# Side-chain swaps in a nanobody against a Thermonema CRISPR-associated protein

The target, a CRISPR-associated protein from Thermonema: MSGQVYKKCLINLSNHPFEGWGEAQKQAAIREFGAVEDLPFPEIPPQWGIEEVNRLAEEMTQQIVERQPLALHLAGEFTFCYQLVKRLEAAGIRCVVATSRRMVQQLADNRKEVRFEFVRFRDYYSLK

The starting nanobody, numbered sequentially along its chain: EVQLVESGGGLVQAGGSLRLSCVASGINIGNNINAWYRQPPGNERDWVATIFKDATRYADSVKGRFTVSRDNAKNTLYLQMNSLEPEDTATYYCWDLKNKIWGQGTLVTVSS

Co-folded model of the target and the binder:
């Protein structure tokens, strides 16, 4: 792609597209990373063994490195995320995940409302 | 036999330059993610730079001074190091992410 300049941004690799994020989380992402680009979280069939998971993690690592993101927001199926984080750390890619505070509000008649409020983007590991 | 062999290290004065090479044998690195790491004396290995196709990334501490490149015909990864500082003193390792192999390392010493 001749003459194209890649814009560095946060890649959102999760089952929750940016448009569906709460306003506080959207604003925090724009403030810290400038922009957000969704990358759909892949299907991880439950019958897969580690070999298939590793193959997908390797492929996804290449896609992410080629895009040159500022960071990756990553949340999803545990085994795939673990294999991906290991590879991204080795490639020098920053990985984060949104954190939330569980808020409980008592309602009339002893009912409770449970809400999750965004707090921050936390790093999976430190890059030096 | 699969092997990565680093070379080009040595003693250099601050402000100087070195070019490191990493020759691969037994594997083709041309379509792999490759990286340079360094291990300062008495410390852990730190990530330095990554290359995949035309995409490159650098640790903040070396950005603007170091350049990673690859010659696929020679199956060789390079690290051009300019404006060297004493803090760059380390053993430098190349890494192939797919095969999860390291080279033996090459020592770079930067004197004041």
């Amino acid at each position: 792609m001749s003459g194209q300049v890649y814009k560095k941004c946060l890649i959102n690799l999760s089952n929750h597209p940016f448009e569906g994020w709460g306003e506080a989380q959207k604003q925090a992402a724009i403030r810290e990373f400038g922009a957000v680009e969704d990358l759909p979280f892949p299907e991880i069939p439950p019958q897969w063994g580690i070999e298939e998971v590793n193959r997908l993690a390797e492929e996804m690592t290449q896609q992410i490195v080629e895009r040159q993101p500022l960071a990756l927001h990553l949340a999803g199926e545990f085994t795939f995320c673990y294999q991906l984080v290991k590879r991204l750390e080795a490639a020098g890619i920053r990985c984060v995940v949104a954190t939330s505070r569980r808020m409980v509000q008592q309602l009339a008649d002893n009912r409770k409302e449970v809400r999750f409020e965004f707090v921050r983007f936390r790093d999976y590991y430190s890059l030096k | 036999e699969v092997q990565l062999v680093e070379s080009g290290g040595g003693l250099v004065q601050a402000g100087g330059s070195l070019r490191l090479s990493c020759v691969a044998s037994g594997i083709n690195i041309g379509n792999n993610i490759n990286a340079w790491y360094r291990q300062p004396p008495g410390n852990e290995r730190d990530w330095v730079a990554t290359i995949f196709k035309d995409a490159t990334r650098y640790a903040d501490s070396v950005k603007g001074r170091f350049t990673v490149s690859r010659d696929n015909a020679k199956n060789t990864l390079y690290l051009q190091m300019n404006s060297l500082e004493p803090e760059d003193t380390a053993t430098y390792y190349c890494w192939d992410l797919k095969n999860k192999i390291w080279g033996q390392g090459t020592l770079v010493t930067v004197s004041s």

All structures and binding effects here are inferred by computation, not observed in an experiment.

## Step 1: Valine in place of Ile33, arginine in place of Ala55, tyrosine in place of Arg57

Problem: Are these swaps expected to enhance or reduce affinity?

Solution: They are expected to reduce it greatly. In the starting design, our first parent, Ile33 rests against target Thr61, Gln62 and Val65, Ala55 against target Glu66 and Gln68, and Arg57 hydrogen-bonds to the backbone of target Pro69. The variant cannot be placed reliably, so no single swap can be blamed.

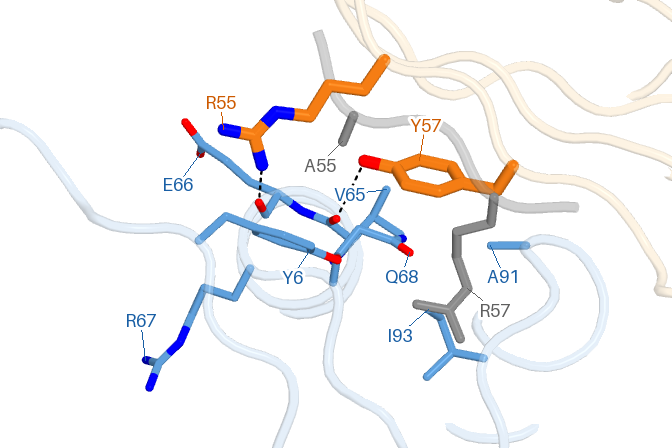
Tyrosine in place of Arg57 and arginine in place of Ala55 near target Glu66, Gln68 and Ile93, with old side chains gray, new ones orange and target residues blue. Each close-up shows one of several predicted models, with close polar atoms joined by dashes; the text follows the consensus of the predictions, so the two can differ.

## Step 2: Proline in place of Lys53, glycine in place of Ala55, glutamate in place of Lys98

Problem: Would these swaps likely compromise the binder's hold?

Solution: Yes, severely, by prediction. The parent's Lys53 forms a salt bridge with target Glu66, and Lys98 lies against target Glu58. No dependable complex emerges, but removing positive charges and adding a negative one plausibly suits this acidic helix poorly.

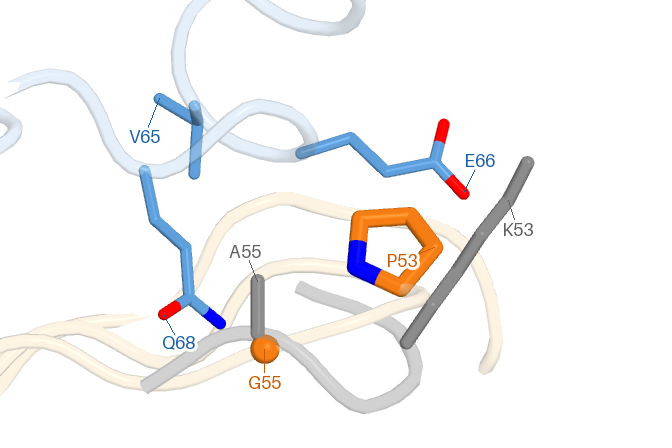
Glycine in place of Ala55 and proline in place of Lys53, overlaid on the parent's pose near target Val65, Glu66 and Gln68.

## Step 3: Valine in place of Asn34, glutamine in place of Arg57, glutamate in place of Lys98

Problem: True or false: relative to the parent, these swaps would favor binding.

Solution: False; they are predicted to disfavor it strongly. The variant's contacts are uncertain. Glu98 may again be repelled by target Glu58, though the accompanying swaps could also contribute.

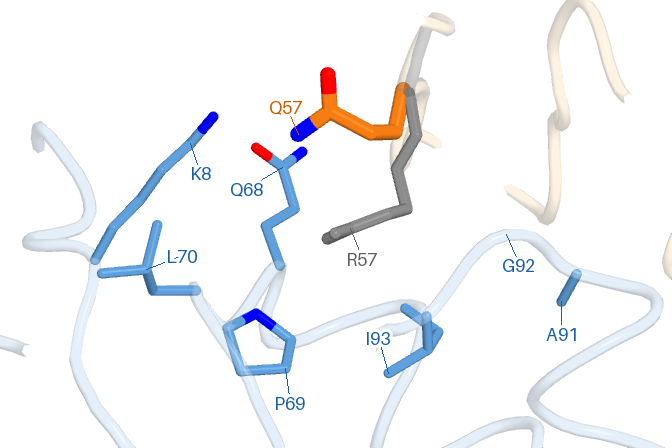
Glutamine in place of Arg57, overlaid on the parent's pose near target Pro69 and Ile93.

## Step 4: Threonine in place of Phe52, isoleucine in place of Arg57

Problem: With this pair swapped in, does the binder hold on any differently?

Solution: Yes, it loses much of its predicted hold. The parent's Phe52 ring spreads across target Gln62, Val65 and Glu66. Threonine probably cannot cover that surface, although there is no trustworthy model of the variant to check.

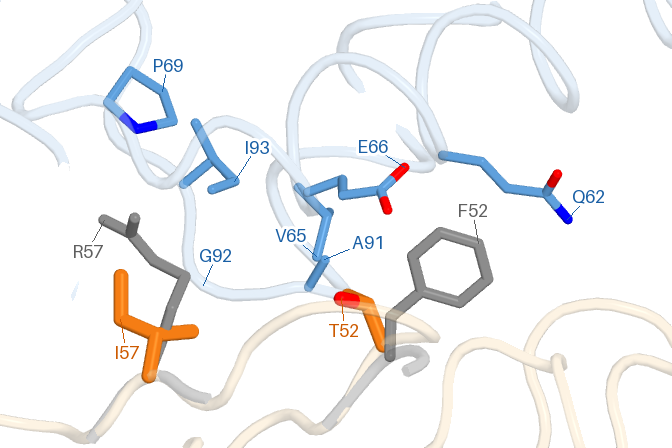
Isoleucine in place of Arg57 and threonine in place of Phe52, overlaid on the parent's pose near target Gln62, Val65 and Ile93.

## Step 5: Glutamate in place of Asp54, aspartate in place of Lys100

Problem: Which direction does affinity move with these swaps?

Solution: Sharply upward, by prediction, and this variant becomes the parent. Lys100 sits near target Arg87, positive beside positive, whereas Asp100 makes no lasting contact. Glu54 only grazes target Gly3, and the binder's Trp95 now settles against target Ala90. Relief of charge repulsion is a plausible explanation, but neither swap is tested alone.

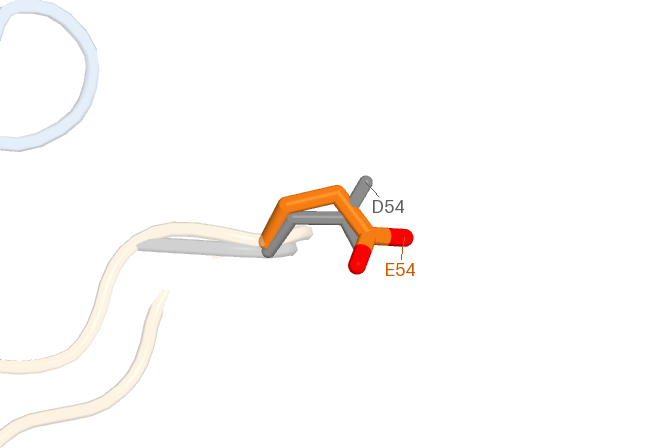
Glutamate in place of Asp54, with no target residue near enough to draw.

## Step 6: Asparagine in place of Phe52, isoleucine in place of Lys98

Problem: Should this be considered a gain-of-binding variant?

Solution: No, it is computed to lose binding heavily. The ring covering target Val65 and the positive charge beside target Glu58 disappear together. Either loss could explain why the binder finds no clear placement.

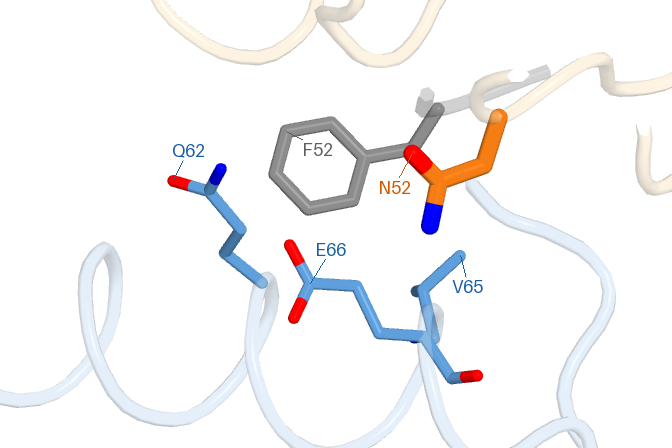
Asparagine in place of Phe52, near target Gln62, Val65 and Glu66.

## Step 7: Histidine in place of Ala55, asparagine in place of Arg57, valine in place of Tyr58

Problem: Is this trio expected to enhance or reduce affinity?

Solution: A large reduction is expected. In the parent, Arg57 contacts target Tyr6, Pro69, Gly92 and Ile93, while Tyr58 meets target Gln4 and Tyr6. The new contacts are unresolved, but histidine may be too bulky for Ala55's spot beside target Glu66 and Gln68.

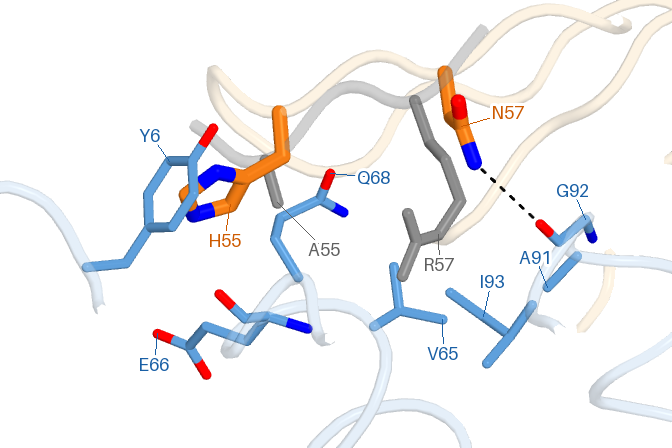
Asparagine in place of Arg57 and histidine in place of Ala55, near target Tyr6, Glu66 and Gln68.

## Step 8: Asparagine in place of Lys53, tryptophan in place of Tyr58

Problem: Would this pair likely compromise the binder's hold?

Solution: Yes, the modelled hold is far weaker. Asn53 trades the salt bridge to target Glu66 for a hydrogen bond. Trp58 still leans on target Gln4 but loses the backbone hydrogen bond to target Tyr6. A new bond from Arg57 to the backbone of target Gly92 apparently cannot compensate.

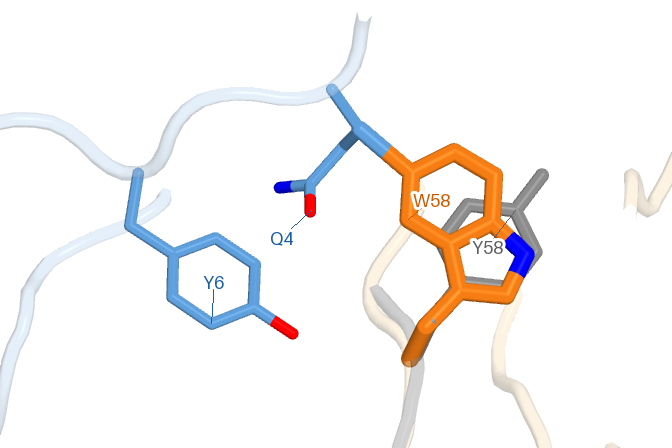
Tryptophan in place of Tyr58, near target Gln4 and Tyr6.

## Step 9: Serine in place of Thr56, lysine in place of Tyr58, arginine in place of Lys98

Problem: True or false: these swaps would favor binding over the parent.

Solution: False; they are predicted to disfavor it. Arg98 gains a salt bridge with target Glu58, and Arg57 a hydrogen bond to target Gln68. However, position 58 loses its bond to target Tyr6, Lys53 and Ala55 stop packing against target Glu66, and Arg57 leaves target Gly92. The losses seem to outweigh the gains.

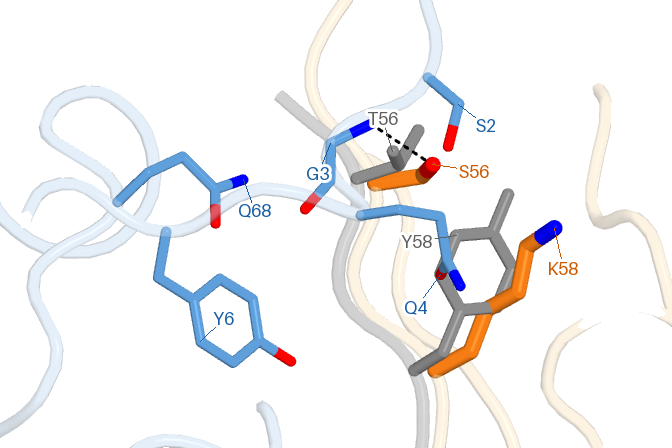
Serine in place of Thr56 and lysine in place of Tyr58, near target Gly3, Gln4 and Tyr6.

## Step 10: Leucine in place of Phe52, aspartate in place of Thr56, phenylalanine in place of Tyr58

Problem: If we swap these in, does the binder hold on any differently?

Solution: Yes, its computed hold weakens greatly. No credible arrangement is found. Leucine may cover the target helix less well than a flat ring, and aspartate brings charge to where Thr56 hydrogen-bonds with target Gly3 and Gln68.

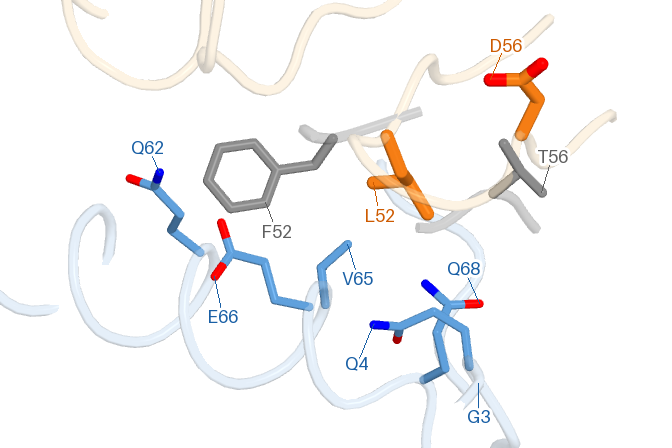
Leucine in place of Phe52 and aspartate in place of Thr56, near target Gly3, Val65 and Gln68.

## Step 11: Proline in place of Thr50, tyrosine in place of Arg57, isoleucine in place of Leu97

Problem: Which way does affinity move with this trio?

Solution: Predicted affinity falls steeply. The parent's Thr50 hydrogen-bonds to the backbone of target Ala91, and Leu97 rests on target Arg87. Proline cannot donate that bond and may distort the binder's strand, though the variant's geometry is uncertain.

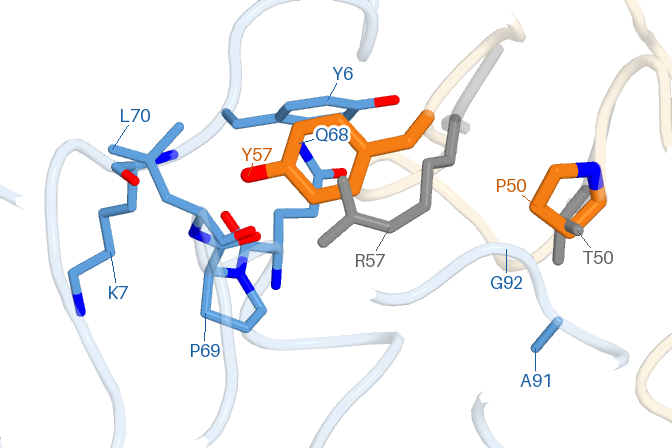
Tyrosine in place of Arg57 and proline in place of Thr50, overlaid on the parent's pose near target Pro69 and Ala91.

## Step 12: Leucine in place of Arg57, tyrosine in place of Lys98

Problem: Should we count this as a gain-of-binding variant?

Solution: No, a large loss is predicted. Leucine cannot make Arg57's side-chain bond to target Pro69, and tyrosine offers target Glu58 no positive charge. Without a reliable complex, their effects remain conjecture.

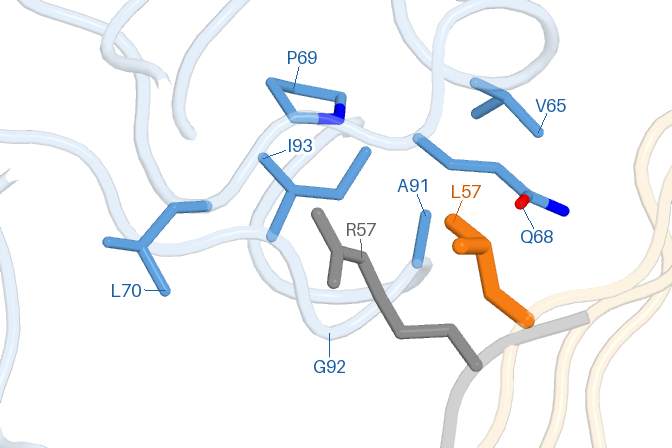
Leucine in place of Arg57, near target Pro69, Gly92 and Ile93.

## Step 13: Leucine in place of Asn34, isoleucine in place of Thr56, asparagine in place of Arg57

Problem: Are these swaps expected to be affinity-enhancing or affinity-reducing?

Solution: They are expected to be enhancing, and this variant becomes the parent. The contacts do not explain why. Ile56 keeps the backbone hydrogen bond to target Gln68 but loses the bond to target Gly3, and Asn57 merely brushes target Gln68 and Ile93. Position 34 has no persistent target contact before or after.

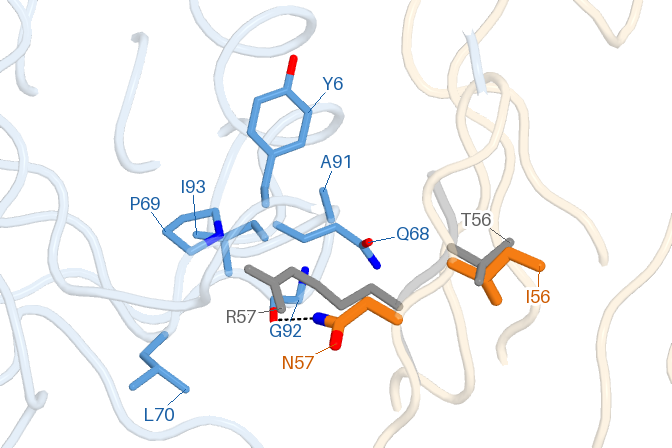
Asparagine in place of Arg57 and isoleucine in place of Thr56, near target Gln68, Pro69 and Ile93.

## Step 14: Histidine in place of Asn57, aspartate in place of Leu97

Problem: Are these swaps likely to compromise the hold?

Solution: Yes, the predicted hold suffers badly. Yet glancing contacts become firmer: His57 hydrogen-bonds to the backbone of target Val65 and presses on target Gln68 and Ile93, while Asp97 forms a salt bridge with target Arg87. These contacts leave the loss unexplained; perhaps stripping water from the polar groups costs more than the bonds return.

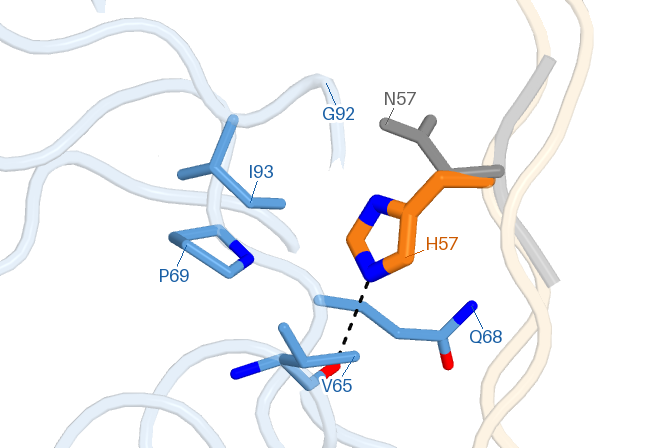
Histidine in place of Asn57, near target Val65, Gln68 and Ile93.

## Step 15: Aspartate in place of Glu54, isoleucine in place of Ala55, phenylalanine in place of Leu97

Problem: True or false: compared with the parent, this trio would favor binding.

Solution: False; computed binding is much poorer. The variant has no well-defined position on the target. Isoleucine may crowd target Glu66 and Gln68, or phenylalanine may fit poorly where Leu97 skims target Arg87 and Ala91.

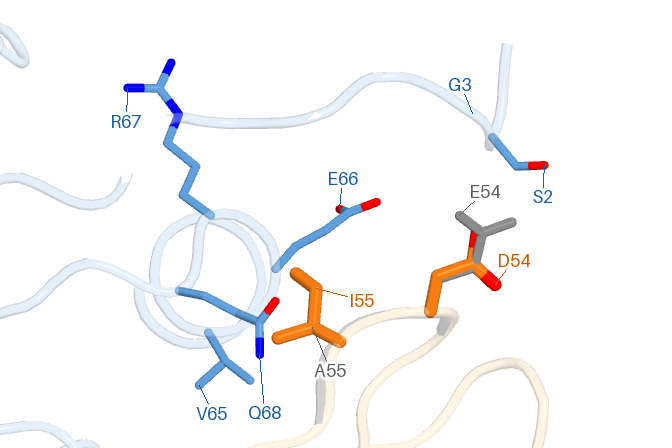
Isoleucine in place of Ala55 and aspartate in place of Glu54, overlaid on the parent's pose near target Gly3, Glu66 and Gln68.

## Step 16: Threonine in place of Ile56, arginine in place of Asn57

Problem: If we swap these back, does the binder hold on any differently?

Solution: Not really; the predicted hold is about the same, and the parent stays. Thr56 keeps the backbone bond to target Gln68, and Arg57 regains target Pro69, Gly92 and Ile93. Only Leu34 separates this variant from the step 5 design, so it probably accounts for the gain in step 13, perhaps by steadying the binder's own fold.

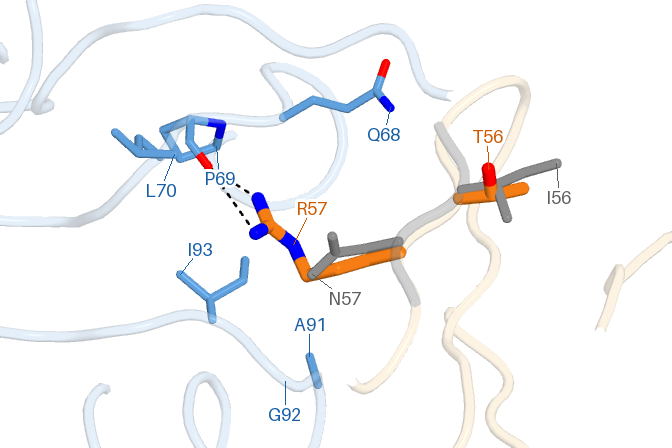
Arginine in place of Asn57 and threonine in place of Ile56, near target Gln68, Pro69 and Ile93.

## Step 17: Threonine in place of Glu54, glycine in place of Ile56, valine in place of Trp95

Problem: In which direction do these swaps move affinity?

Solution: Far downward, the computation says. Val95 loses tryptophan's contact with target Ala90, Gly56 only grazes target Gln68, and the binder shifts on the target. Position 54 stays out of contact. Lost aromatic packing and a looser backbone could both contribute.

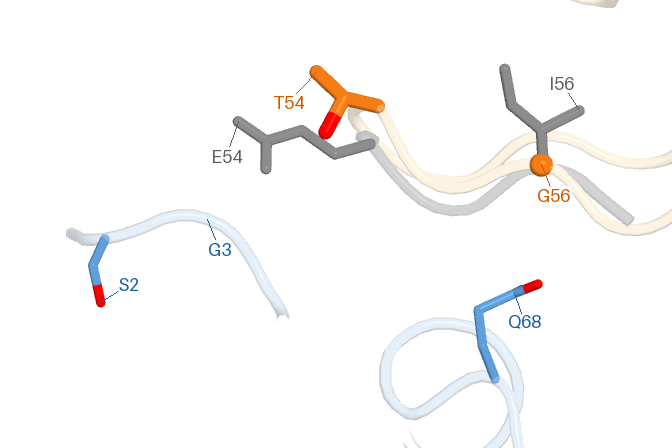
Glycine in place of Ile56 and threonine in place of Glu54, near target Ser2, Gly3 and Gln68.

## Step 18: Asparagine in place of Thr50, leucine in place of Ala55

Problem: Should this be called a gain-of-binding variant?

Solution: No, modelled binding drops sharply. No convincing complex forms. Asparagine may miss Thr50's hydrogen bond to target Ala91, and leucine may overfill the space beside target Glu66 and Gln68.

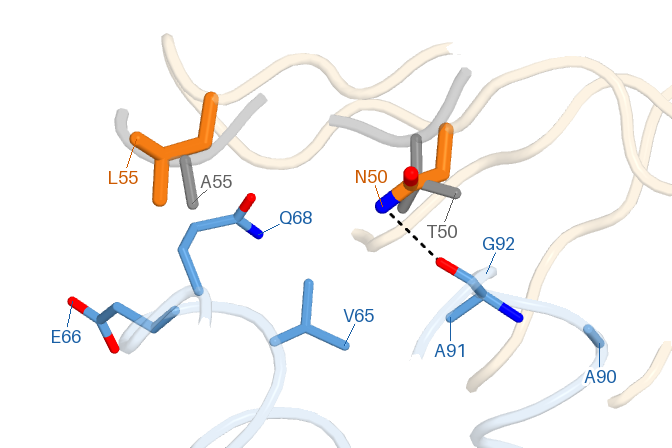
Leucine in place of Ala55 and asparagine in place of Thr50, near target Glu66, Gln68 and Ala91.

## What the target asks of a binder

The best design comes from step 13 and is predicted to bind far better than the start. It carries Glu54 and Asp100 from step 5, plus Leu34, Ile56 and Asn57.

Its sequence: EVQLVESGGGLVQAGGSLRLSCVASGINIGNNILAWYRQPPGNERDWVATIFKEAINYADSVKGRFTVSRDNAKNTLYLQMNSLEPEDTATYYCWDLKNDIWGQGTLVTVSS

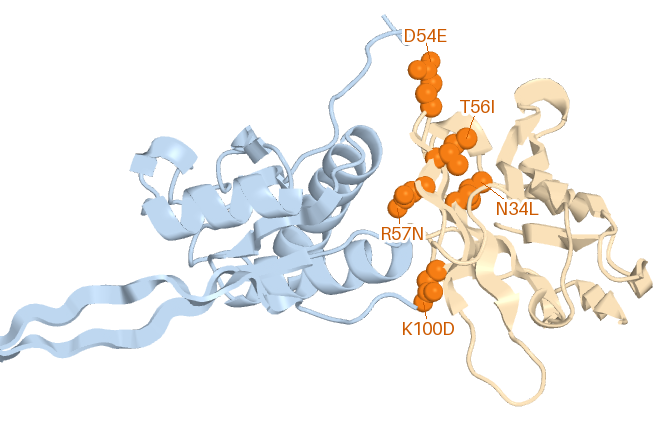
The final complex, with the target pale blue, the binder pale orange and side chains that differ from the start as orange spheres.

Along the target's acidic helix, the predictions favor hydrophobic cover flanked by positive charge. The binder's Ile33 and aromatic Phe52 lie over target Gln62 and Val65, while Lys53 meets target Glu66 and Lys98 meets target Glu58. Small Ala55 fits beside target Glu66 and Gln68, and the backbone of binder position 56 hydrogen-bonds to the latter.

Around target Ala90, Ala91 and Gly92, they favor broad rings at the binder's Trp47 and Trp95, with Tyr37 and Thr50 hydrogen-bonding to the target backbone. The binder's Asp46 pairs with target Lys128. Leucine appears helpful at binder position 34, and position 57 accepts asparagine or arginine, at least with the neighbors tried in steps 13 and 16.

The predictions disfavor positive charge at binder position 100 near target Arg87, negative charge facing target Glu58, bulk at binder position 55, and loss of the binder's Thr50, Phe52, Lys53, Tyr58 or Trp95. Because the swaps come in groups, these preferences remain inferences. An added salt bridge does not by itself ensure better predicted binding.